Target, a KOW domain-containing protein from Dyadobacter (possibly a single domain of it): MPQPELTGLQKRASRYIDKAISYKVRPGEVIEGYFSGFDEKNNERAVIQMSNAADTTTLPLMTVVNYFEGVDDEEVEGNP

Starting design, an 83-residue minibinder: QKKPELKKAIKILLPVALEIIKNSKKYSPRFKRIFKKWIEYFAKNPDEAGKETRAAIRFLLRFLANSDAVPPEDRRVARRLLQ

Modelled complex:
Amino acid sequence: MPQPELTGLQKRASRYIDKAISYKVRPGEVIEGYFSGFDEKNNERAVIQMSNAADTTTLPLMTVVNYFEGVDDEEVEGNP
Amino acid sequence: QKKPELKKAIKILLPVALEIIKNSKKYSPRFKRIFKKWIEYFAKNPDEAGKETRAAIRFLLRFLANSDAVPPEDRRVARRLLQ
């Protein structure tokens, strides 16, 4: 039986642990904190530590990886 | 996208944030270490404008806006810069 190990995506994401994230969920709603680790109950989600030391939330892990590796949606060439 | 006012505000607010974090017992050692690392990075790289820097600055501003240890005027500035 497979033992609990970091998934390939988790391994890829590990380089971004402790980095700040400001992710716009929808207009007027943003999640701001830092990528603190992986959700123990769902290996496809990332834990985000909020600026309040007591609060955490999660985002899809691929979303967090894309945030740090990808071009954000605001990158429109032709900026006035 | 760069605002001279933002850079000046960050320079003034960084020492305040560092002092608050250094003297606080509310925050875990990990939180303090990460926060201090960001502050030190900003001190060395005041003109940095990348996405990660922007996210860390917003984290810092939100922290300051909600901190009782920060004078009301400075809290107000932090809230304005978040908009």
């Amino acid at each position: 039986m497979p033992q609990p190990e970091l998934t390939g995506l988790q391994k890829r994401a590990s380089r971004y642990i402790d980095k700040a994230i400001s992710y716009k969920v929808r207009p007027g709603e943003v999640i701001e904190g830092y990528f603190s680790g992986f959700d123990e109950k769902n290996n496809e989600r990332a834990v985000i530590q909020m600026s309040n030391a007591a609060d955490t939330t999660t985002l899809p892990l691929m979303t967090v990886v894309n945030y740090f590796e990808g071009v954000d949606d605001e990158e429109v060439e032709g900026n006035p | 996208q760069k605002k001279p006012e933002l850079k000046k505000a960050i320079k003034i607010l960084l020492p305040v944030a560092l002092e608050i974090i250094k003297n606080s017992k509310k925050y875990s050692p990990r939180f303090k270490r990460i926060f201090k690392k960001w502050i030190e990075y900003f001190a060395k790289n005041p003109d940095e404008a990348g996405k990660e820097t922007r996210a860390a600055i917003r984290f810092l501003l939100r922290f300051l806006a909600n901190s009782d240890a920060v004078p009301p005027e400075d809290r107000r500035v932090a809230r304005r810069l978040l908009q």

The site on the target is mostly strand and loop. It includes Asp18 to Ser22, Glu32 to Tyr34 and the region around Ser51, together with Tyr67 on a helix. The binder meets it mainly through its second and third helices. All structures and outcomes here are predictions, and binding was never measured. Each trial edits the binder and is compared with the parent, the best design up to that point.

Trial 1 is K51V/A55W, both in helix 3. Lys51 packs against target Tyr67 and hydrogen-bonds to its backbone, while Ala55 rests on target Ala20, Ile21 and Ser22. The modelled interface deteriorates, and the binder has no reliable placement. Valine cannot supply the side-chain hydrogen bond, and tryptophan may be too large to lie against the strand.

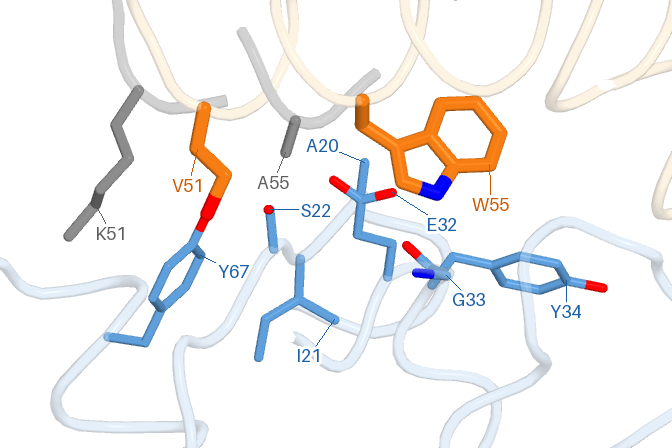
K51V/A55W near target Ala20, Ile21, Ser22 and Tyr67, with old side chains gray, new ones orange and target residues blue. Dashes in these pictures mark polar contacts in a single prediction; only those that persist from model to model count as bonds in the text.

Trial 2, I34F/A55T, replaces Ile34 of helix 2, which lies against target Asp18 and Tyr34, and again the small Ala55. The result is a poorer modelled interface with an uncertain pose. Both edits add bulk at existing contacts, so crowding at either is plausible.

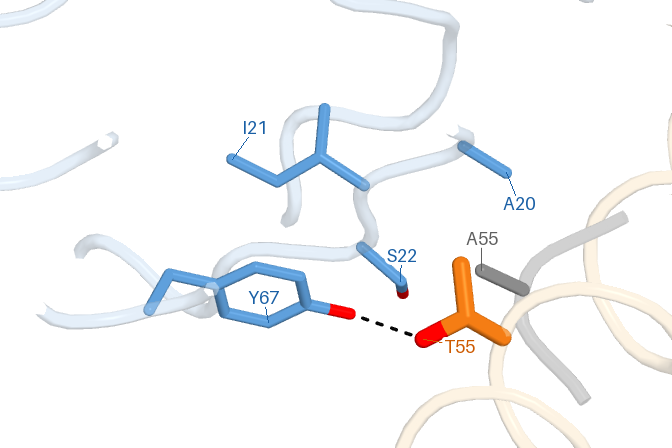
A55T beside target Ala20, Ile21 and Ser22.

In trial 3, A56G/R62I, helix 3 loses an alanine that grazes target Ala20 and an arginine that forms a salt bridge with target Glu32. The modelled interface deteriorates and cannot be defined with confidence. Glycine may loosen the helix, and isoleucine offers the carboxylate no polar partner.

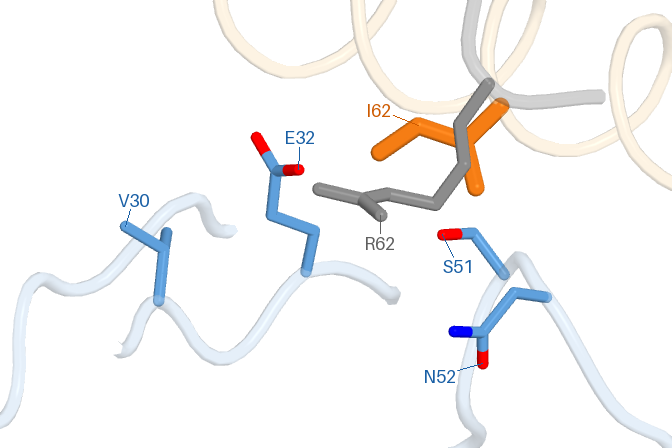
R62I near target Glu32, Ser51 and Asn52.

Trial 4 changes the same Glu32-paired arginine alone, as R62N. The modelled interface improves, and this variant becomes the parent. Asn62 hydrogen-bonds to target Glu32, so a positive charge is not required here. A compact amide may suffice because binder Arg58 already pairs with that carboxylate.

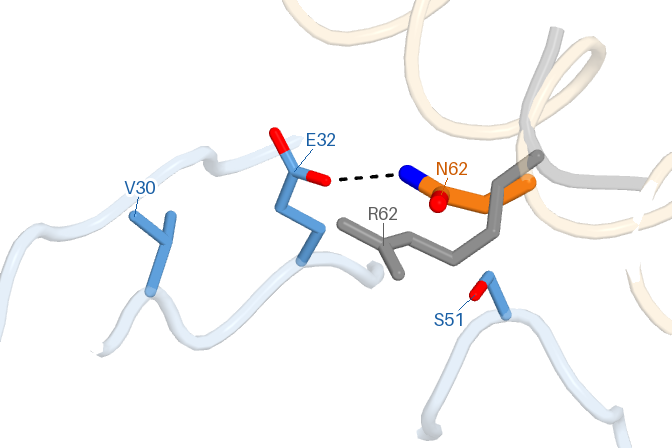
R62N with target Val30, Glu32 and Ser51.

Trial 5 is I34Y/W38Y/E52Q. Ile34 sits on target Asp18 and Tyr34, Trp38 on target Ala20 and Tyr34, and Glu52 forms a salt bridge with target Lys19. Together the edits worsen the modelled interface, leaving the pose unresolved. Neutralizing position 52 or reshaping the packing of helix 2 could each be responsible.

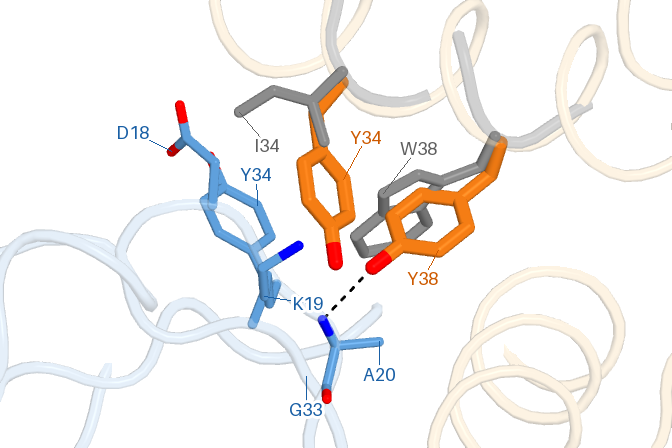
I34Y/W38Y near target Asp18, Ala20 and Tyr34.

Trial 6, K51L/R58K/F59L, alters the lysine at target Tyr67, the arginine at target Glu32, and Phe59, which covers target Gly33, Tyr34 and Ser51. The modelled interface deteriorates, with no dependable pose. The leucines remove a hydrogen-bond donor and a flat ring, either of which may matter, and lysine may be an imperfect substitute for arginine.

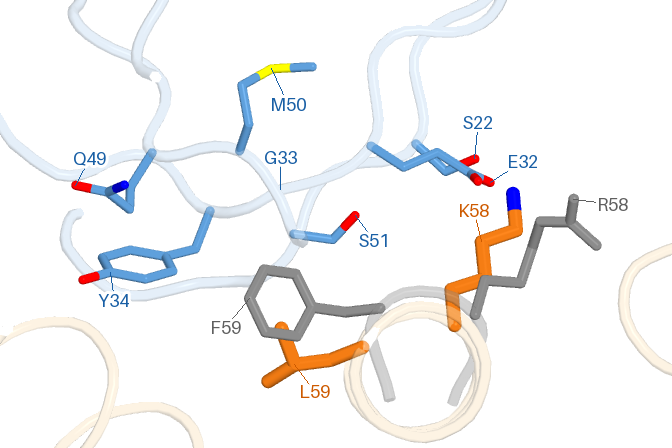
R58K/F59L overlaid on the parent's pose, near target Glu32, Gly33, Tyr34 and Ser51.

Trial 7, F63Y, adds a hydroxyl to a helix 3 ring that only brushes target Ser51. This is enough to degrade the modelled interface and make the placement uncertain. So marginal a contact does not explain the result.

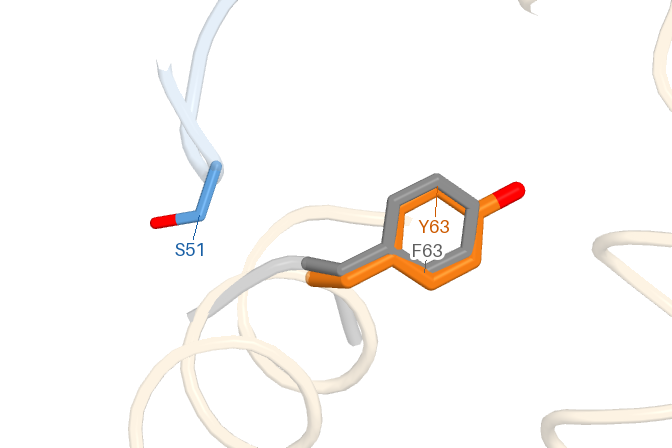
F63Y next to target Ser51.

Trial 8, A55L/F59L/F63L, puts leucine at three positions along helix 3. In the parent, Ala55 contacts target Ala20 and Ile21, Phe59 covers the patch around target Gly33, and Phe63 grazes target Ser51. The modelled interface deteriorates, and no convincing pose emerges. Hydrophobicity is retained, which suggests that shape matters along this face.

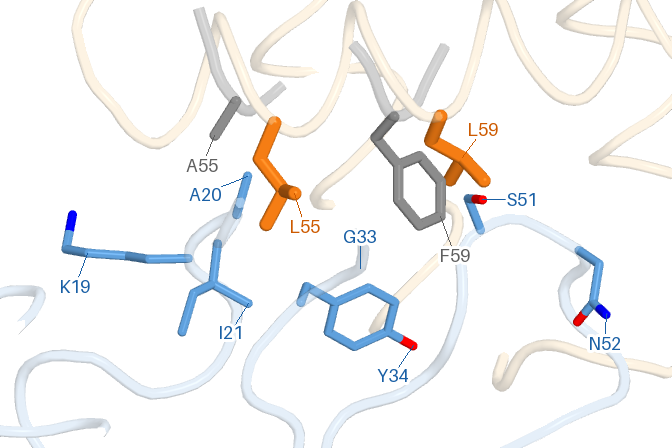
A55L/F59L superimposed on the parent's pose, with target Ala20, Ile21, Gly33 and Tyr34.

Trial 9, K51W/F59N/F63N, replaces the lysine bonded to the backbone of target Tyr67 and both phenylalanines near target Ser51. Here the modelled interface deteriorates sharply, without a trustworthy pose. Asparagines probably leave too little nonpolar surface for packing, though the tryptophan may also contribute.

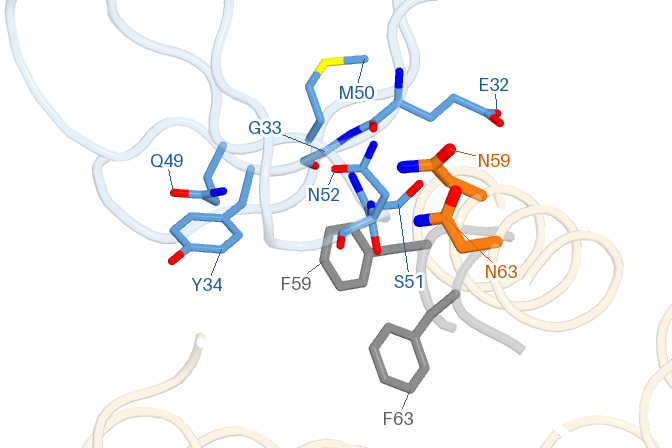
F59N/F63N laid onto the parent's pose, near target Gly33, Tyr34 and Ser51.

Trial 10 is K37R/K51R/A56N. Lys37 in helix 2 has no steady target contact, Lys51 engages target Tyr67, and Ala56 lightly touches target Ala20. The modelled interface improves, and all three edits are carried forward. Arg51 keeps the Tyr67 contacts and adds a salt bridge with target Asp72, while Arg37 and Asn56 gain no contacts.

The pose also shifts. Binder Lys26 now hydrogen-bonds to the backbone of target Ala53, binder Tyr27 packs on target Tyr34, and binder Ser28 hydrogen-bonds to target Asp18. In exchange, binder Arg30, Ile34 and Trp38 lose their respective contacts with the target's Ser36 backbone, Tyr34 and Ala20. Arginine's long reach and multiple donors make K51R a plausible contributor, but its effect is not isolated.

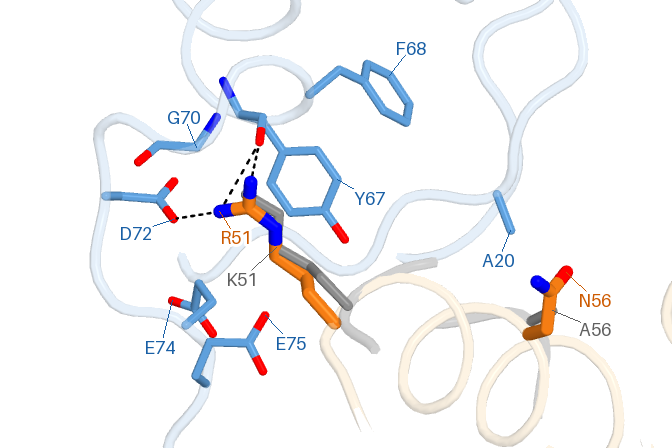
K51R/A56N with target Ala20, Tyr67, Phe68 and Asp72.

Trial 11, Q1H/I20V/T53G, changes residues at the N-terminus, in helix 1 and in helix 3, none in steady contact with the target. A large deterioration of the modelled interface follows, and the pose becomes unreliable. Direct contacts offer no explanation, although glycine could destabilize helix 3 between its binding residues.

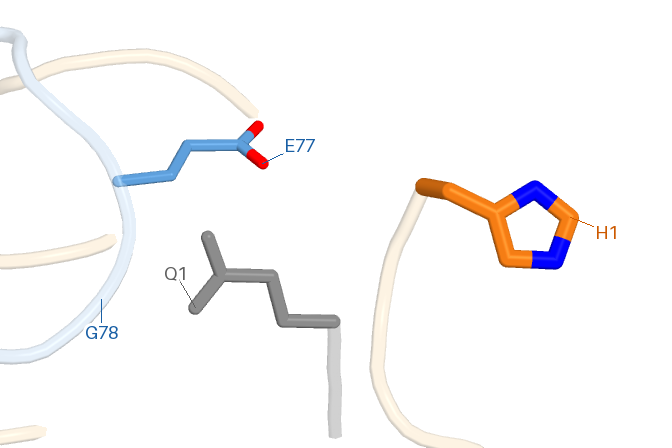
Q1H overlaid on the parent's pose, with target Glu77 and Gly78.

Trial 12 is Y27I/I34V/A49K. Tyr27, in a loop, packs on target Tyr34 and Gln49, Ile34 now packs only on target Asp18, and Ala49, in another loop, has no steady partner. The modelled interface improves, giving a new parent. Ile27 retains only the target Tyr34 contact, Val34 just grazes target Asp18, and Lys49 stays free. These reduced contacts do not account for the gain, though smaller side chains may suit the shifted pose.

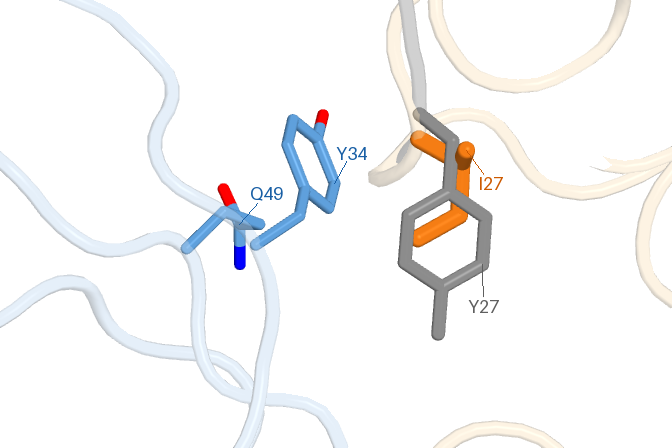
Y27I beside target Tyr34 and Gln49.

Trial 13, F31I/F59N/F63N, replaces Phe31 of helix 2, which packs on target Asp18 and Tyr34, along with Phe59 at target Gly33 and Phe63 near target Ser51. The modelled interface becomes much worse, with no settled pose. This echoes trial 9, which shares both asparagines, and suggests a need for aromatic packing.

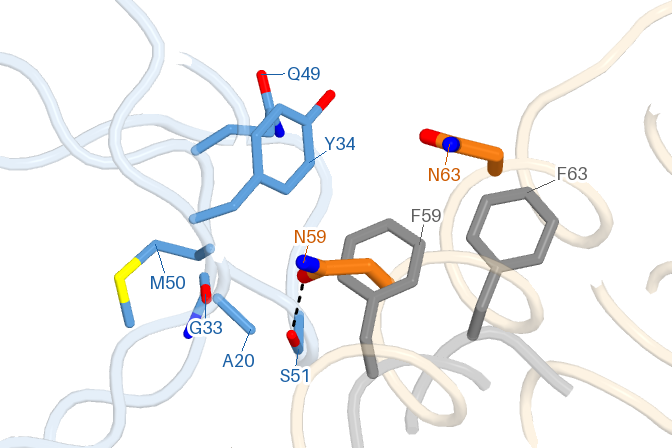
F59N/F63N near target Gly33, Tyr34 and Ser51.

Trial 14 is K26A/R58Q/N62Q. Lys26 rests on target Ala54 and Arg58 pairs with target Glu32. Asn62 by now hydrogen-bonds to target Glu32 and Ser51 and packs against target Ser51 and Asn52. The modelled interface deteriorates markedly, and the placement is doubtful. Glu32 loses its remaining salt bridge, and the longer amide at 62 may fit less well, but these effects cannot be separated from that of K26A.

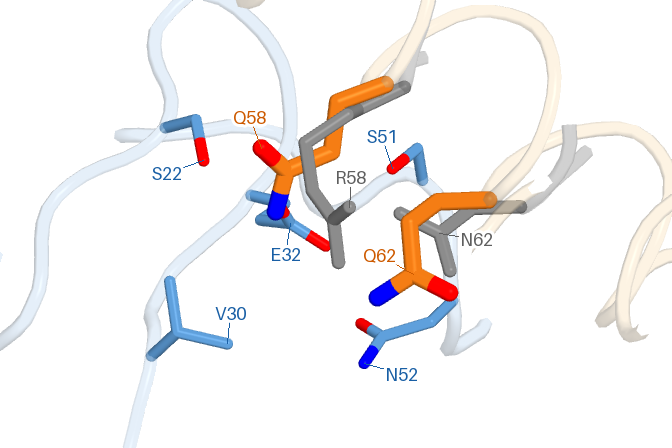
R58Q/N62Q superimposed on the parent's pose, around target Glu32, Ser51 and Asn52.

In trial 15, S28W/F31L/N66R, the original Ser28 hydrogen-bonds to target Tyr34 through both backbone and side chain, Phe31 packs on target Asp18 and Tyr34, and Asn66 touches target Asn52. The edits severely degrade the modelled interface, leaving no credible pose. Losing the hydroxyl and the phenyl ring may disrupt packing around target Tyr34, and the two larger side chains may crowd the site.

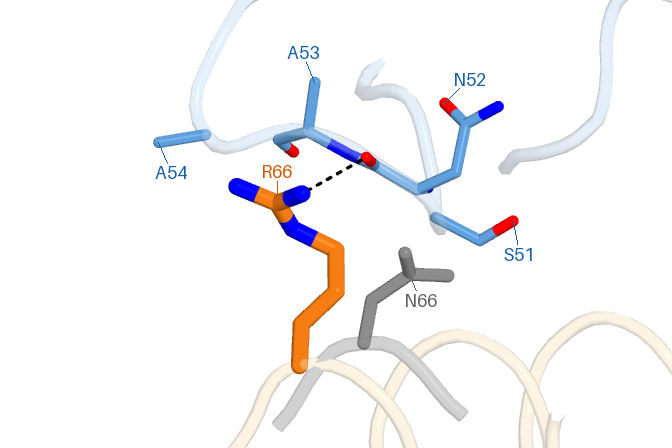
N66R near target Ser51, Asn52, Ala53 and Ala54.

Trial 16 is K8R/E52D. Lys8 in helix 1 has no steady target contact, and Glu52 forms the salt bridge with target Lys19. The modelled interface improves, and both edits are kept. Asp52 preserves the salt bridge and Arg8 remains unengaged, while binder Arg51 gains packing and a backbone hydrogen bond with target Phe68. The shorter acid may help its neighbour settle, although K8R cannot be excluded.

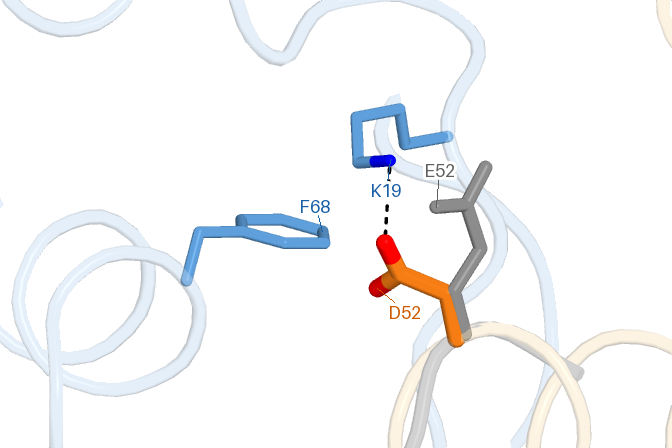
E52D with target Lys19 and Phe68.

This variant is the best overall. It combines K8R/Y27I/I34V/K37R/A49K/K51R/E52D/A56N/R62N, and its interface is confidently predicted and far better than that of the start.

Final design: QKKPELKRAIKILLPVALEIIKNSKKISPRFKRVFKRWIEYFAKNPDEKGRDTRANIRFLLNFLANSDAVPPEDRRVARRLLQ

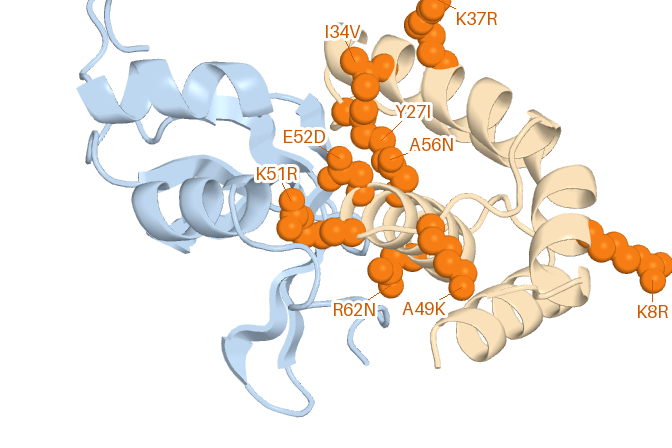
The final complex, with the target pale blue, the binder pale orange and side chains that differ from the start as orange spheres.

For this target, the predictions favor a closely packed centre flanked by polar contacts. At the centre, binder Phe31 and Phe59 lay aromatic rings against target Tyr34, supported by the aliphatic Ile27 and a backbone hydrogen bond from Ser28. The small binder Ala55 fits against target Ala20 and Ile21.

At one edge, binder Arg51 donates hydrogen bonds to the backbone of target Tyr67, Phe68 and Gly70 and contacts target Asp72. Charges are complementary elsewhere, with binder Arg30 at target Asp18, binder Asp52 at target Lys19, and binder Arg58 at target Glu32. The short amide of binder Asn62 also bonds to Glu32. Binder Lys26, Arg54 and Asn66 complete the rim at target Ala54, Ser22 and Asn52, respectively.

The predictions disfavor designs with larger residues at binder position 55, aromatics at 34, hydrophobic residues at 51, non-aromatic residues at 31 or 59, neutral residues at 52 or 58, tyrosine at 63, or glycine within helix 3. Only R62N and F63Y were tested alone, so the other preferences remain inferences from combined edits.